The target is a sugar ABC transporter ATPase from Burkholderia: MSDNFTYLVDPVVSLAEAPAEAQRMIAWLQARGIVGAATRVGDLYRDDFRTYGMEAGDLAEIDDVGYPLGPHYASACDANAHLPPSIPNWLEIVVERRVFDAGGGGLEVFCPACDAEQTSLGNAWGIAISNWFDGDDDAPLTCGVCGHRQPMTRWRYEPRWAFGNLGFCFQNWLLSDAFIAEFGAAYGRPLTVVHQHI

The starting design is a 90-residue minibinder: KKRSFVLAALSREERKELAELIASGKKLKEDEGFKAHNAGVDLVVYPNEDGKLVFVFEADEEFSAKEKLRIRKRAFSYYGEDNIVIFRKR

Co-folded model of the target and the binder:
């Protein structure tokens, strides 16, 4: 019923460089047996489409690939994790400019200088998001309380969100902290962890 | 893709307002519904004559199949399975 996704997001990599980094980490995961062979995502989502009223033609439009569990997937999970057989588990890799939100709990945004909650995300946030999608990595927000001005992606989002061109989405895996650290060390750049509950 | 997070971007106060509307038991027309705007998407939510929640997402460009899937999944998960989801191009 509910889905719990863990995104490991590189907030810095360029859209041009992201495919090579994605392929390197797919190979790293496959070599360890953590994920299997690429599978068309439309085939993985088939039951979701029927549950959510999607048409068969919509399935045909989804070309992206996902990576199902490999024989050693449990090495990436908490020792006490139990993955129910009725919940789909796969890795989906986002190689596109994307907002990686935390899901349905509501969003609160706080100024990084004065910690004041912005009581409305408002038109200014929408403009900054649009400018960011258009390529302005430094699209700014100005704090309504203290006047501080900083790129919107460096503000504090609660729950945590990320902005970037590359994200590794582990759907319903219940990843261990140890695996997240090991993946990050292999990746070689800082990754933002986003927990998305849908 | 850039529009799939519209329901997640509702603030705590907007979620409270929507929850209060739902709890009111009212039956409304679209123009009387809860309204929000985020990242180029206009959202209206209203309980129709049958008491079902109707979510209307309107944007300048067509929603992709992947966006529709993500948005429908969120509407279902957050607000229950008897929802109606409508996508409109401005």
């Amino acid at each position: 019923m509910s889905d719990n996704f863990t995104y490991l997001v590189d907030p810095v990599v360029s859209l041009a460089e992201a495919p090579a980094e994605a392929q390197r980490m797919i190979a790293w995961l496959q070599a360890r047996g953590i994920v299997g062979a690429a599978t068309r995502v439309g085939d993985l989502y088939r039951d979701d489409f029927r549950t959510y009223g999607m048409e068969a033609g919509d399935l045909a439009e989804i070309d992206d690939v996902g990576y199902p569990l490999g024989p050693h997937y449990a090495s990436a999970c908490d020792a006490n994790a139990h993955l129910p057989p009725s919940i789909p588990n796969w890795l989906e890799i986002v190689v596109e400019r994307r907002v990686f939100d935390a899901g349905g709990g509501g969003l609160e945004v706080f100024c990084p200088a004065c910690d004041a909650e912005q009581t409305s995300l408002g038109n200014a946030w929408g403009i900054a998001i649009s400018n960011w999608f258009d390529g302005d990595d430094d699209a700014p927000l100005t704090c309504g309380v203290c006047g501080h001005r900083q790129p919107m992606t460096r503000w504090r989002y609660e729950p945590r969100w990320a902005f970037g061109n590359l994200g590794f989405c582990f759907q319903n895996w219940l990843l261990s902290d140890a695996f997240i650290a090991e993946f990050g060390a292999a990746y070689g750049r800082p990754l933002t962890v986003v927990h998305q509950h849908i | 893709k850039k529009r799939s997070f519209v329901l997640a971007a509702l603030s705590r106060e907007e979620r409270k307002e929507l929850a209060e509307l739902i709890a009111s038991g009212k039956k409304l027309k679209e123009d009387e519904g809860f309204k929000a705007h985020n990242a180029g998407v206009d959202l209206v939510v209203y309980p129709n004559e049958d008491g079902k929640l109707v979510f209307v997402f309107e944007a300048d460009e067509e929603f992709s199949a992947k966006e529709k899937l993500r948005i429908r999944k969120r509407a279902f998960s957050y607000y229950g399975e008897d929802n109606i989801v409508i996508f409109r191009k401005r």

The site has two main parts. The binder's first helix lies against a largely hydrophobic patch that includes target V99, W125, I129 and F133. Its third helix runs past target Y45, Y52, M54 and the C-terminal I198, with several acidic residues and the basic R98 nearby.

All structures and outcomes here come from a structure prediction model, and none has been tested experimentally. Each variant makes one replacement in the running best, initially the starting design.

## A to G at position 65

Binder A65, in the third helix, rests against target D58 and I62. With glycine, predicted binding is about the same, so alanine stays. The packing gives way to a backbone hydrogen bond with target E61, suggesting that the methyl group is dispensable.

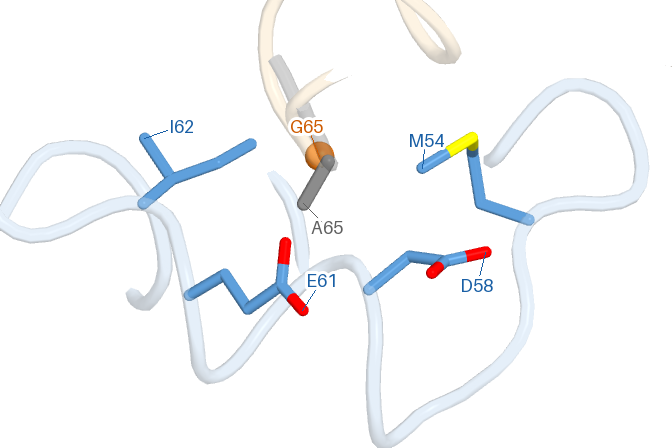
A to G at position 65, with the old side chain gray, the new residue orange, and target M54, D58, E61 and I62 blue. Only one of the repeated predictions is pictured each time, with dashes for its possible hydrogen bonds; a bond that most other predictions lack is treated as absent in the text.

## F to Y at position 5

In the first helix, binder F5 nestles among target V99, D101, I129, F133 and W161. Tyrosine is predicted to bind about as well and is not kept. Its ring touches the same five residues, so the added hydroxyl appears to be tolerated without contributing much.

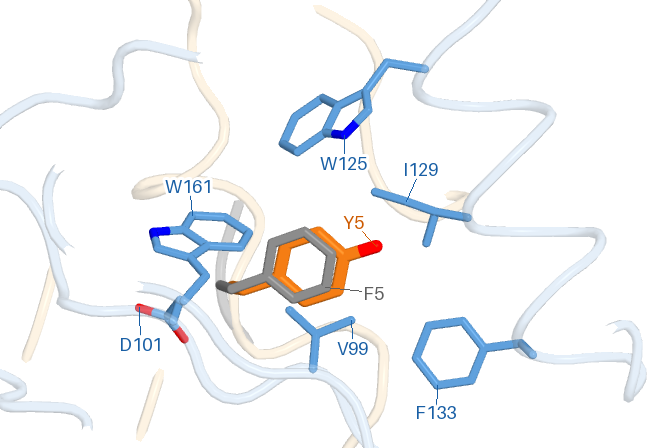
F to Y at position 5, among target V99, D101, W125, I129, F133 and W161.

## R to A at position 72

Binder R72 reaches from the third helix to target Y52 and M54. Cutting it back to alanine makes little difference to predicted binding, and the running best stands. Alanine still touches Y52, though not M54, which suggests that neither arginine's length nor its charge is essential.

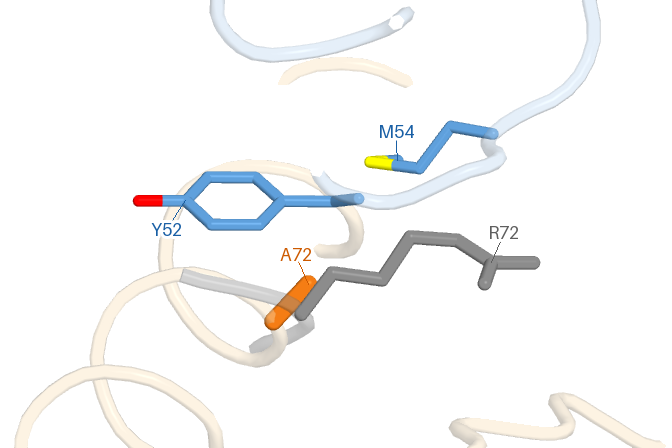
R to A at position 72, beside target Y52 and M54.

## K to A at position 68

One helical turn away, binder K68 leans on target M54. By the model, the alanine variant is about as likely to bind, so lysine remains. A68 has no consistent contact with the target, implying that this position is peripheral to the interface.

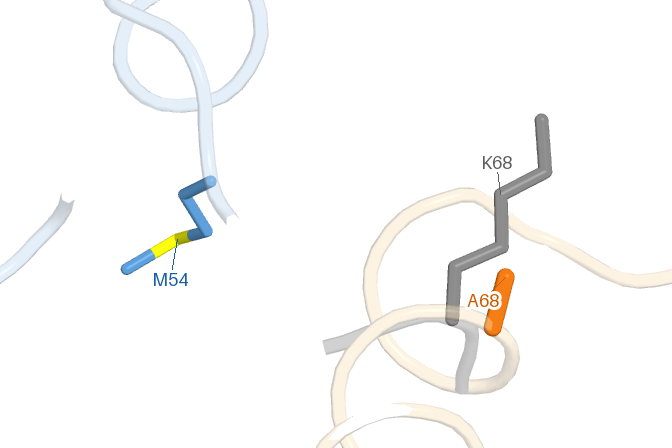
K to A at position 68, beside target M54.

## S to N at position 77

Near the end of the third helix, binder S77 touches target I198. Asparagine is predicted to boost binding, and this variant becomes the running best.

N77 keeps that contact and adds hydrogen bonds to the backbones of target M1 and I198, while binder Y78 gains one to the backbone of target H197. The longer amide side chain probably reaches polar groups that serine cannot.

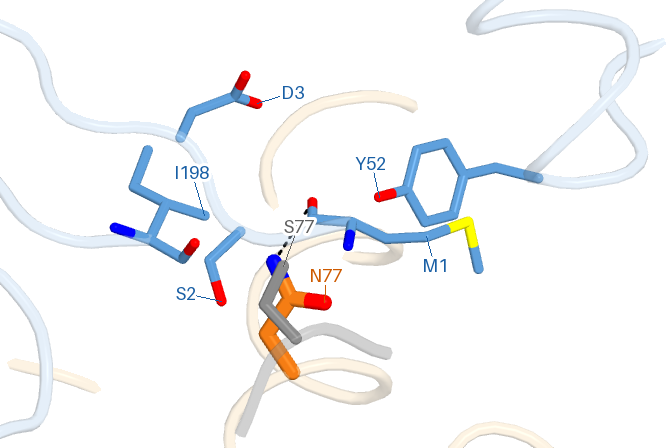
S to N at position 77, with target M1, S2, D3, Y52 and I198.

## R to Y at position 3

Binder R3, in the N-terminal loop, lies against target F133. Tyrosine leaves predicted binding essentially unchanged and is not carried forward. The new ring finds no lasting partner on the target, so the original contact seems to matter little.

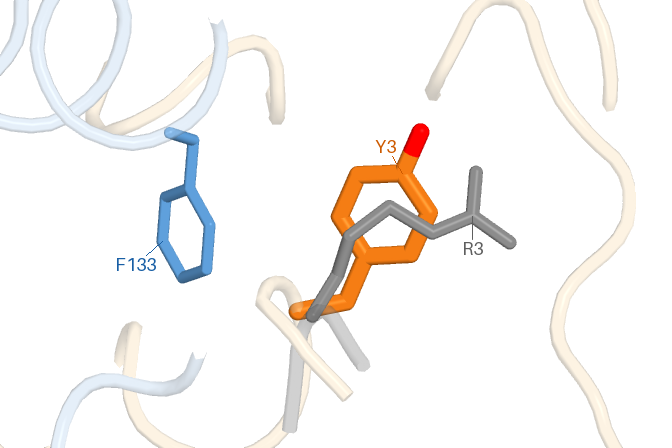
R to Y at position 3, near target F133.

## K to R at position 66

From the third helix, binder K66 forms salt bridges with target D64 and E92. The arginine variant is predicted to bind worse, so lysine stays.

R66 keeps both bridges and also touches target I62. Nearby, binder L69 loses its contact with target D48, and binder R70 its hydrogen bond to target Y45. The bulkier charged group may unsettle its neighbours, but the contacts offer no clear explanation.

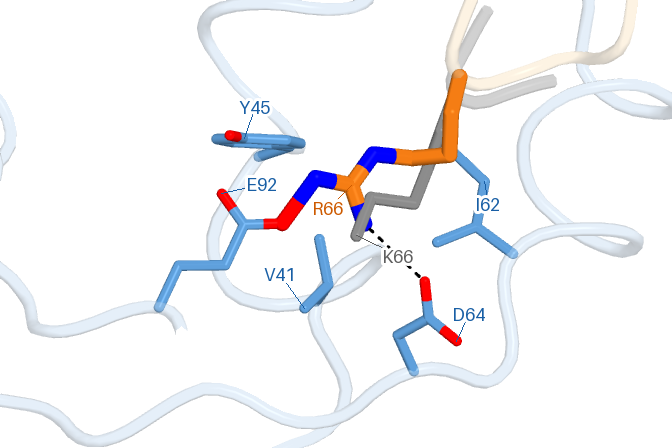
K to R at position 66, with target V41, Y45, I62, D64 and E92.

## K to I at position 1

In the running best, binder K1 only grazes target F133. Isoleucine is predicted neither to boost nor to diminish binding, and is set aside. It lies against target R98 instead, as might be expected of a chain end that can shift at little cost.

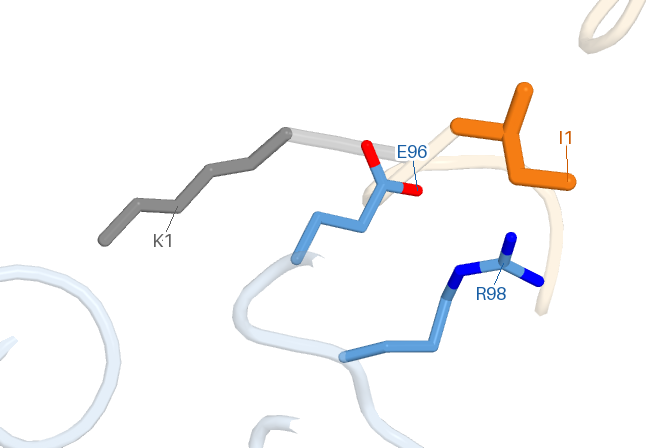
K to I at position 1, with the old binder overlaid on the new pose near target E96 and R98.

## N to L at position 77

Binder N77 touches target I198 and hydrogen-bonds to the backbones of target M1 and I198. Replacing it with leucine is predicted to destabilize the complex, and asparagine is retained.

Leucine fits against target S2 and I198, but its side chain cannot form hydrogen bonds. Binder Y78 also loses its bond to target H197. Since leucine and asparagine are similar in size, polar chemistry is the likely advantage here.

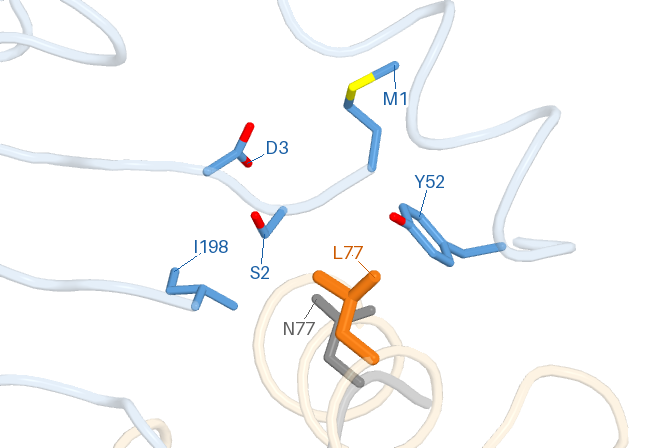
N to L at position 77, with target M1, S2, D3, Y52 and I198.

## A to R at position 39

Binder A39 sits in a loop, touching target F133 and hydrogen-bonding through its own backbone to target S130. With arginine, the design is far less likely to bind, by the model, and alanine stays.

R39 touches both residues, but the hydrogen bond is gone. Binder F5 also loses contact with target F133, binder A8 with target G103, and binder R12 its salt bridge to target E108. A long side chain in this close approach plausibly pushes the surrounding interface out of place.

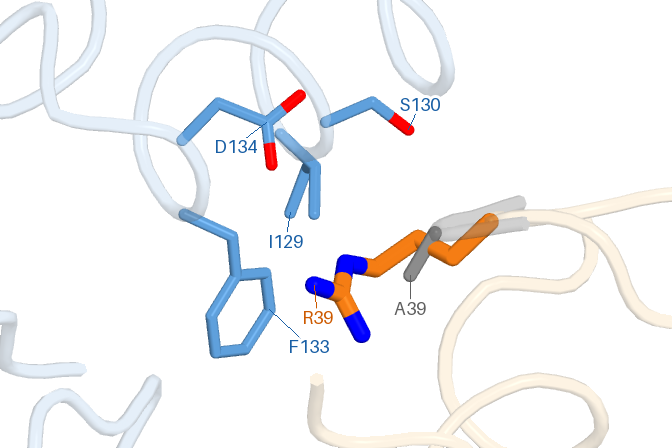
A to R at position 39, with target I129, S130, F133 and D134.

## F to W at position 5

Binder F5 now contacts target V99, D101, I129 and F133. Predicted binding holds steady with tryptophan, leaving the running best as it is. The larger ring keeps all of these partners except D101. As with tyrosine, the patch seems to accept another aromatic without rewarding the extra size.

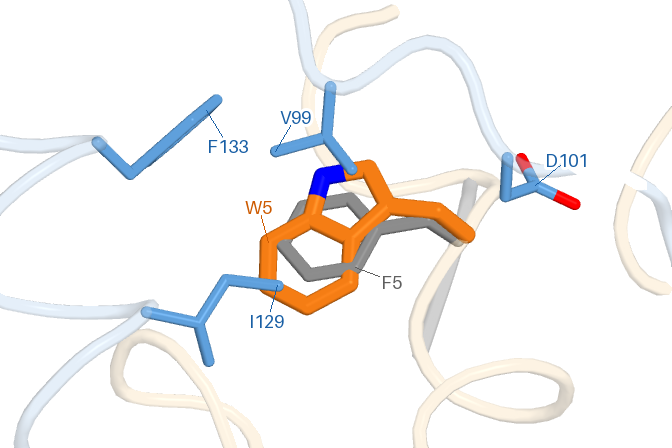
F to W at position 5, among target V99, D101, I129 and F133.

## A to I at position 9

The backbone of binder A9, in the first helix, hydrogen-bonds to target W125. The isoleucine variant is predicted to bind about equally well and is not adopted. I9 preserves the bond and reaches target I129, but binder F5 loses its contacts with target V99, D101 and I129. Gains and losses may simply cancel.

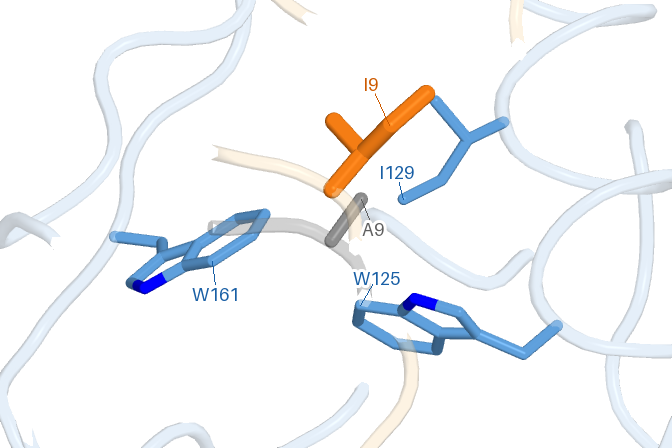
A to I at position 9, with target W125, I129 and W161.

## F to K at position 5

This variant puts lysine where the ring of binder F5 meets target V99, D101, I129 and F133. The replacement is predicted to diminish binding sharply, so phenylalanine remains.

The model cannot place this variant reliably, so its contacts are unknown. Given that all three aromatics perform alike, the likely problem is trading a broad ring for a charge on a mostly nonpolar surface.

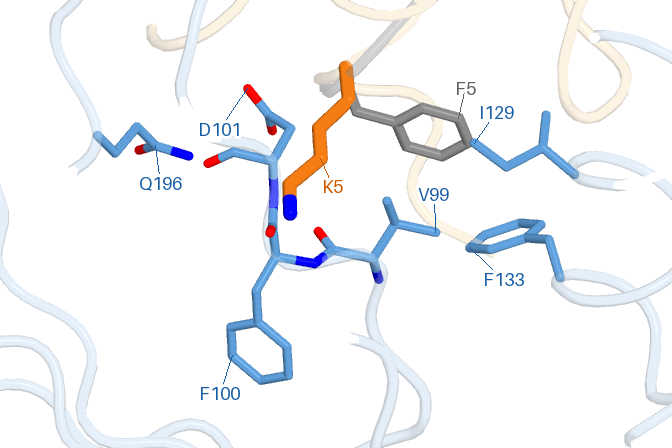
K in place of F at position 5, overlaid on the earlier design's pose with target V99, F100, D101, I129, F133 and Q196.

## R to N at position 70

Binder R70, in the third helix, makes a hydrogen bond to target Y45 and a salt bridge with target E92. Asparagine is predicted to stabilize the complex and joins N77 in the running best.

N70 merely brushes target I198, so its own contacts do not explain the gain. In the starting design, R70 sits close to target R98, and removing the binder's charge may ease repulsion. Elsewhere, binder A9 and F76 gain packing against target W125 and T51, respectively, while binder N77 loses its bond to target M1.

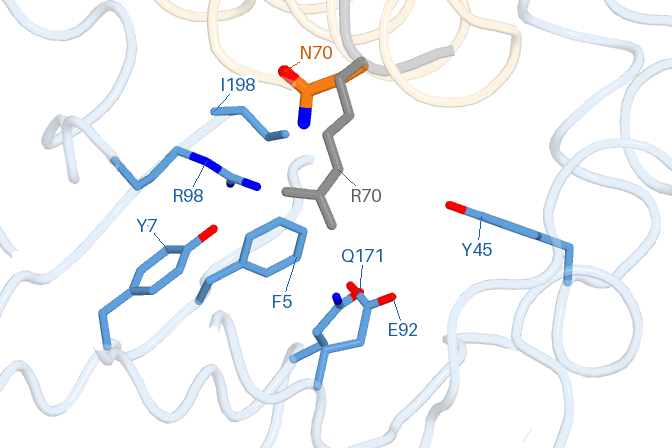
R to N at position 70, with target F5, Y7, Y45, E92, R98, Q171 and I198.

## A to K at position 65

Binder A65 now lies against target D58 and E61. Lysine brings no appreciable change in predicted binding and is not kept. It holds both contacts and adds a salt bridge to D58, whose benefit may be offset by the cost of restraining a flexible, well-hydrated side chain.

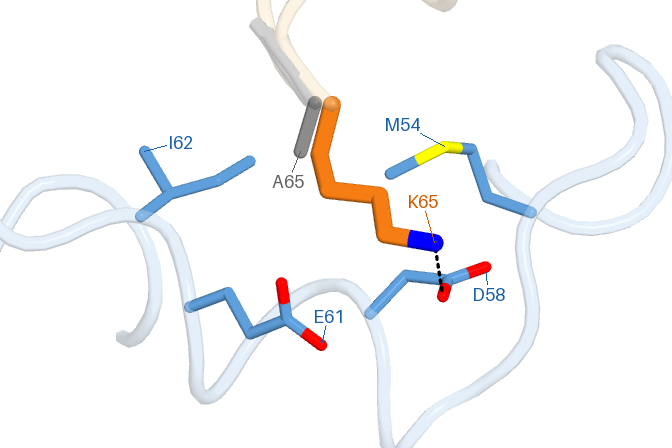
A to K at position 65, with target M54, D58, E61 and I62.

## K to D at position 2

Binder K2, in the N-terminal loop, rests on target F133. The aspartate variant is predicted to bind better and becomes the running best.

D2 sits against target R98. No salt bridge is modelled, but a negative charge plausibly suits that neighbour better than a positive one. Other contacts shift too and may contribute: binder R15 gains a hydrogen bond to the backbone of target G104, although binder K66 loses its salt bridge with target D64.

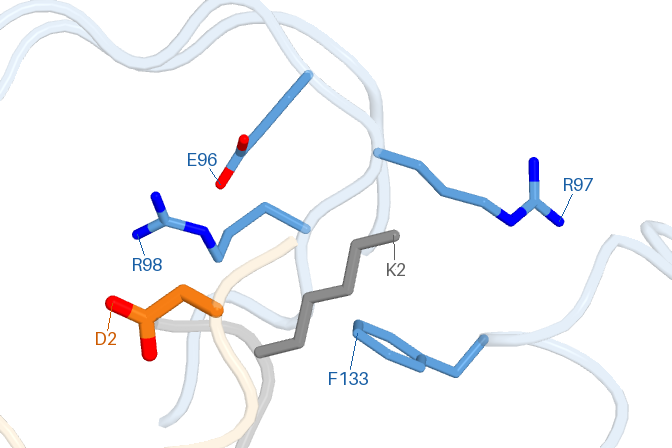
K to D at position 2, with target E96, R97, R98 and F133.

## What this target wants

The best design overall is: KDRSFVLAALSREERKELAELIASGKKLKEDEGFKAHNAGVDLVVYPNEDGKLVFVFEADEEFSAKEKLNIRKRAFNYYGEDNIVIFRKR

It carries S to N at position 77, R to N at position 70 and K to D at position 2. It is predicted to bind far better than the starting design, with a confidently modelled interface.

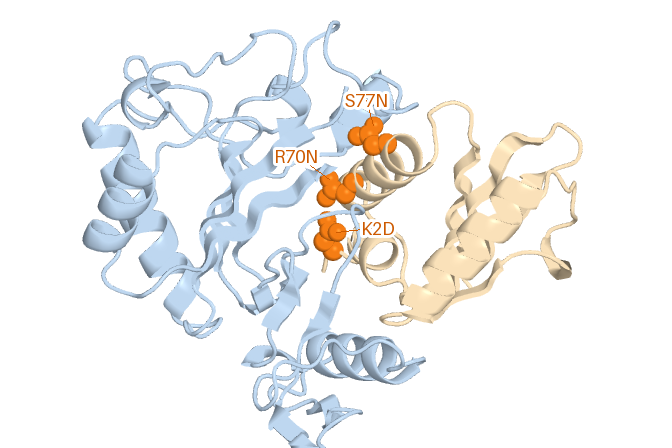
The final complex, with the target pale blue, the binder pale orange and side chains that differ from the start as orange spheres.

At the hydrophobic patch, the predictions favor an aromatic ring at binder position 5 and a small residue at position 39, where alanine's backbone bonds to target S130. Lysine at 5 and arginine at 39 bring the largest predicted losses and are the main choices to avoid.

Along the third helix, they favor asparagine at 77, which hydrogen-bonds to the backbone of target I198, over shorter serine or nonpolar leucine. Position 66 does better with lysine than arginine opposite target E92. Binder L69, K73, R74 and Y78 also line this interface, though no variant tests them.

Around target R98, the predictions favor less positive charge at two binder positions, with a neutral amide at 70 and an acid at 2. Positions 1, 3, 9, 65, 68 and 72 tolerate the replacements tried, but gain nothing clear from them.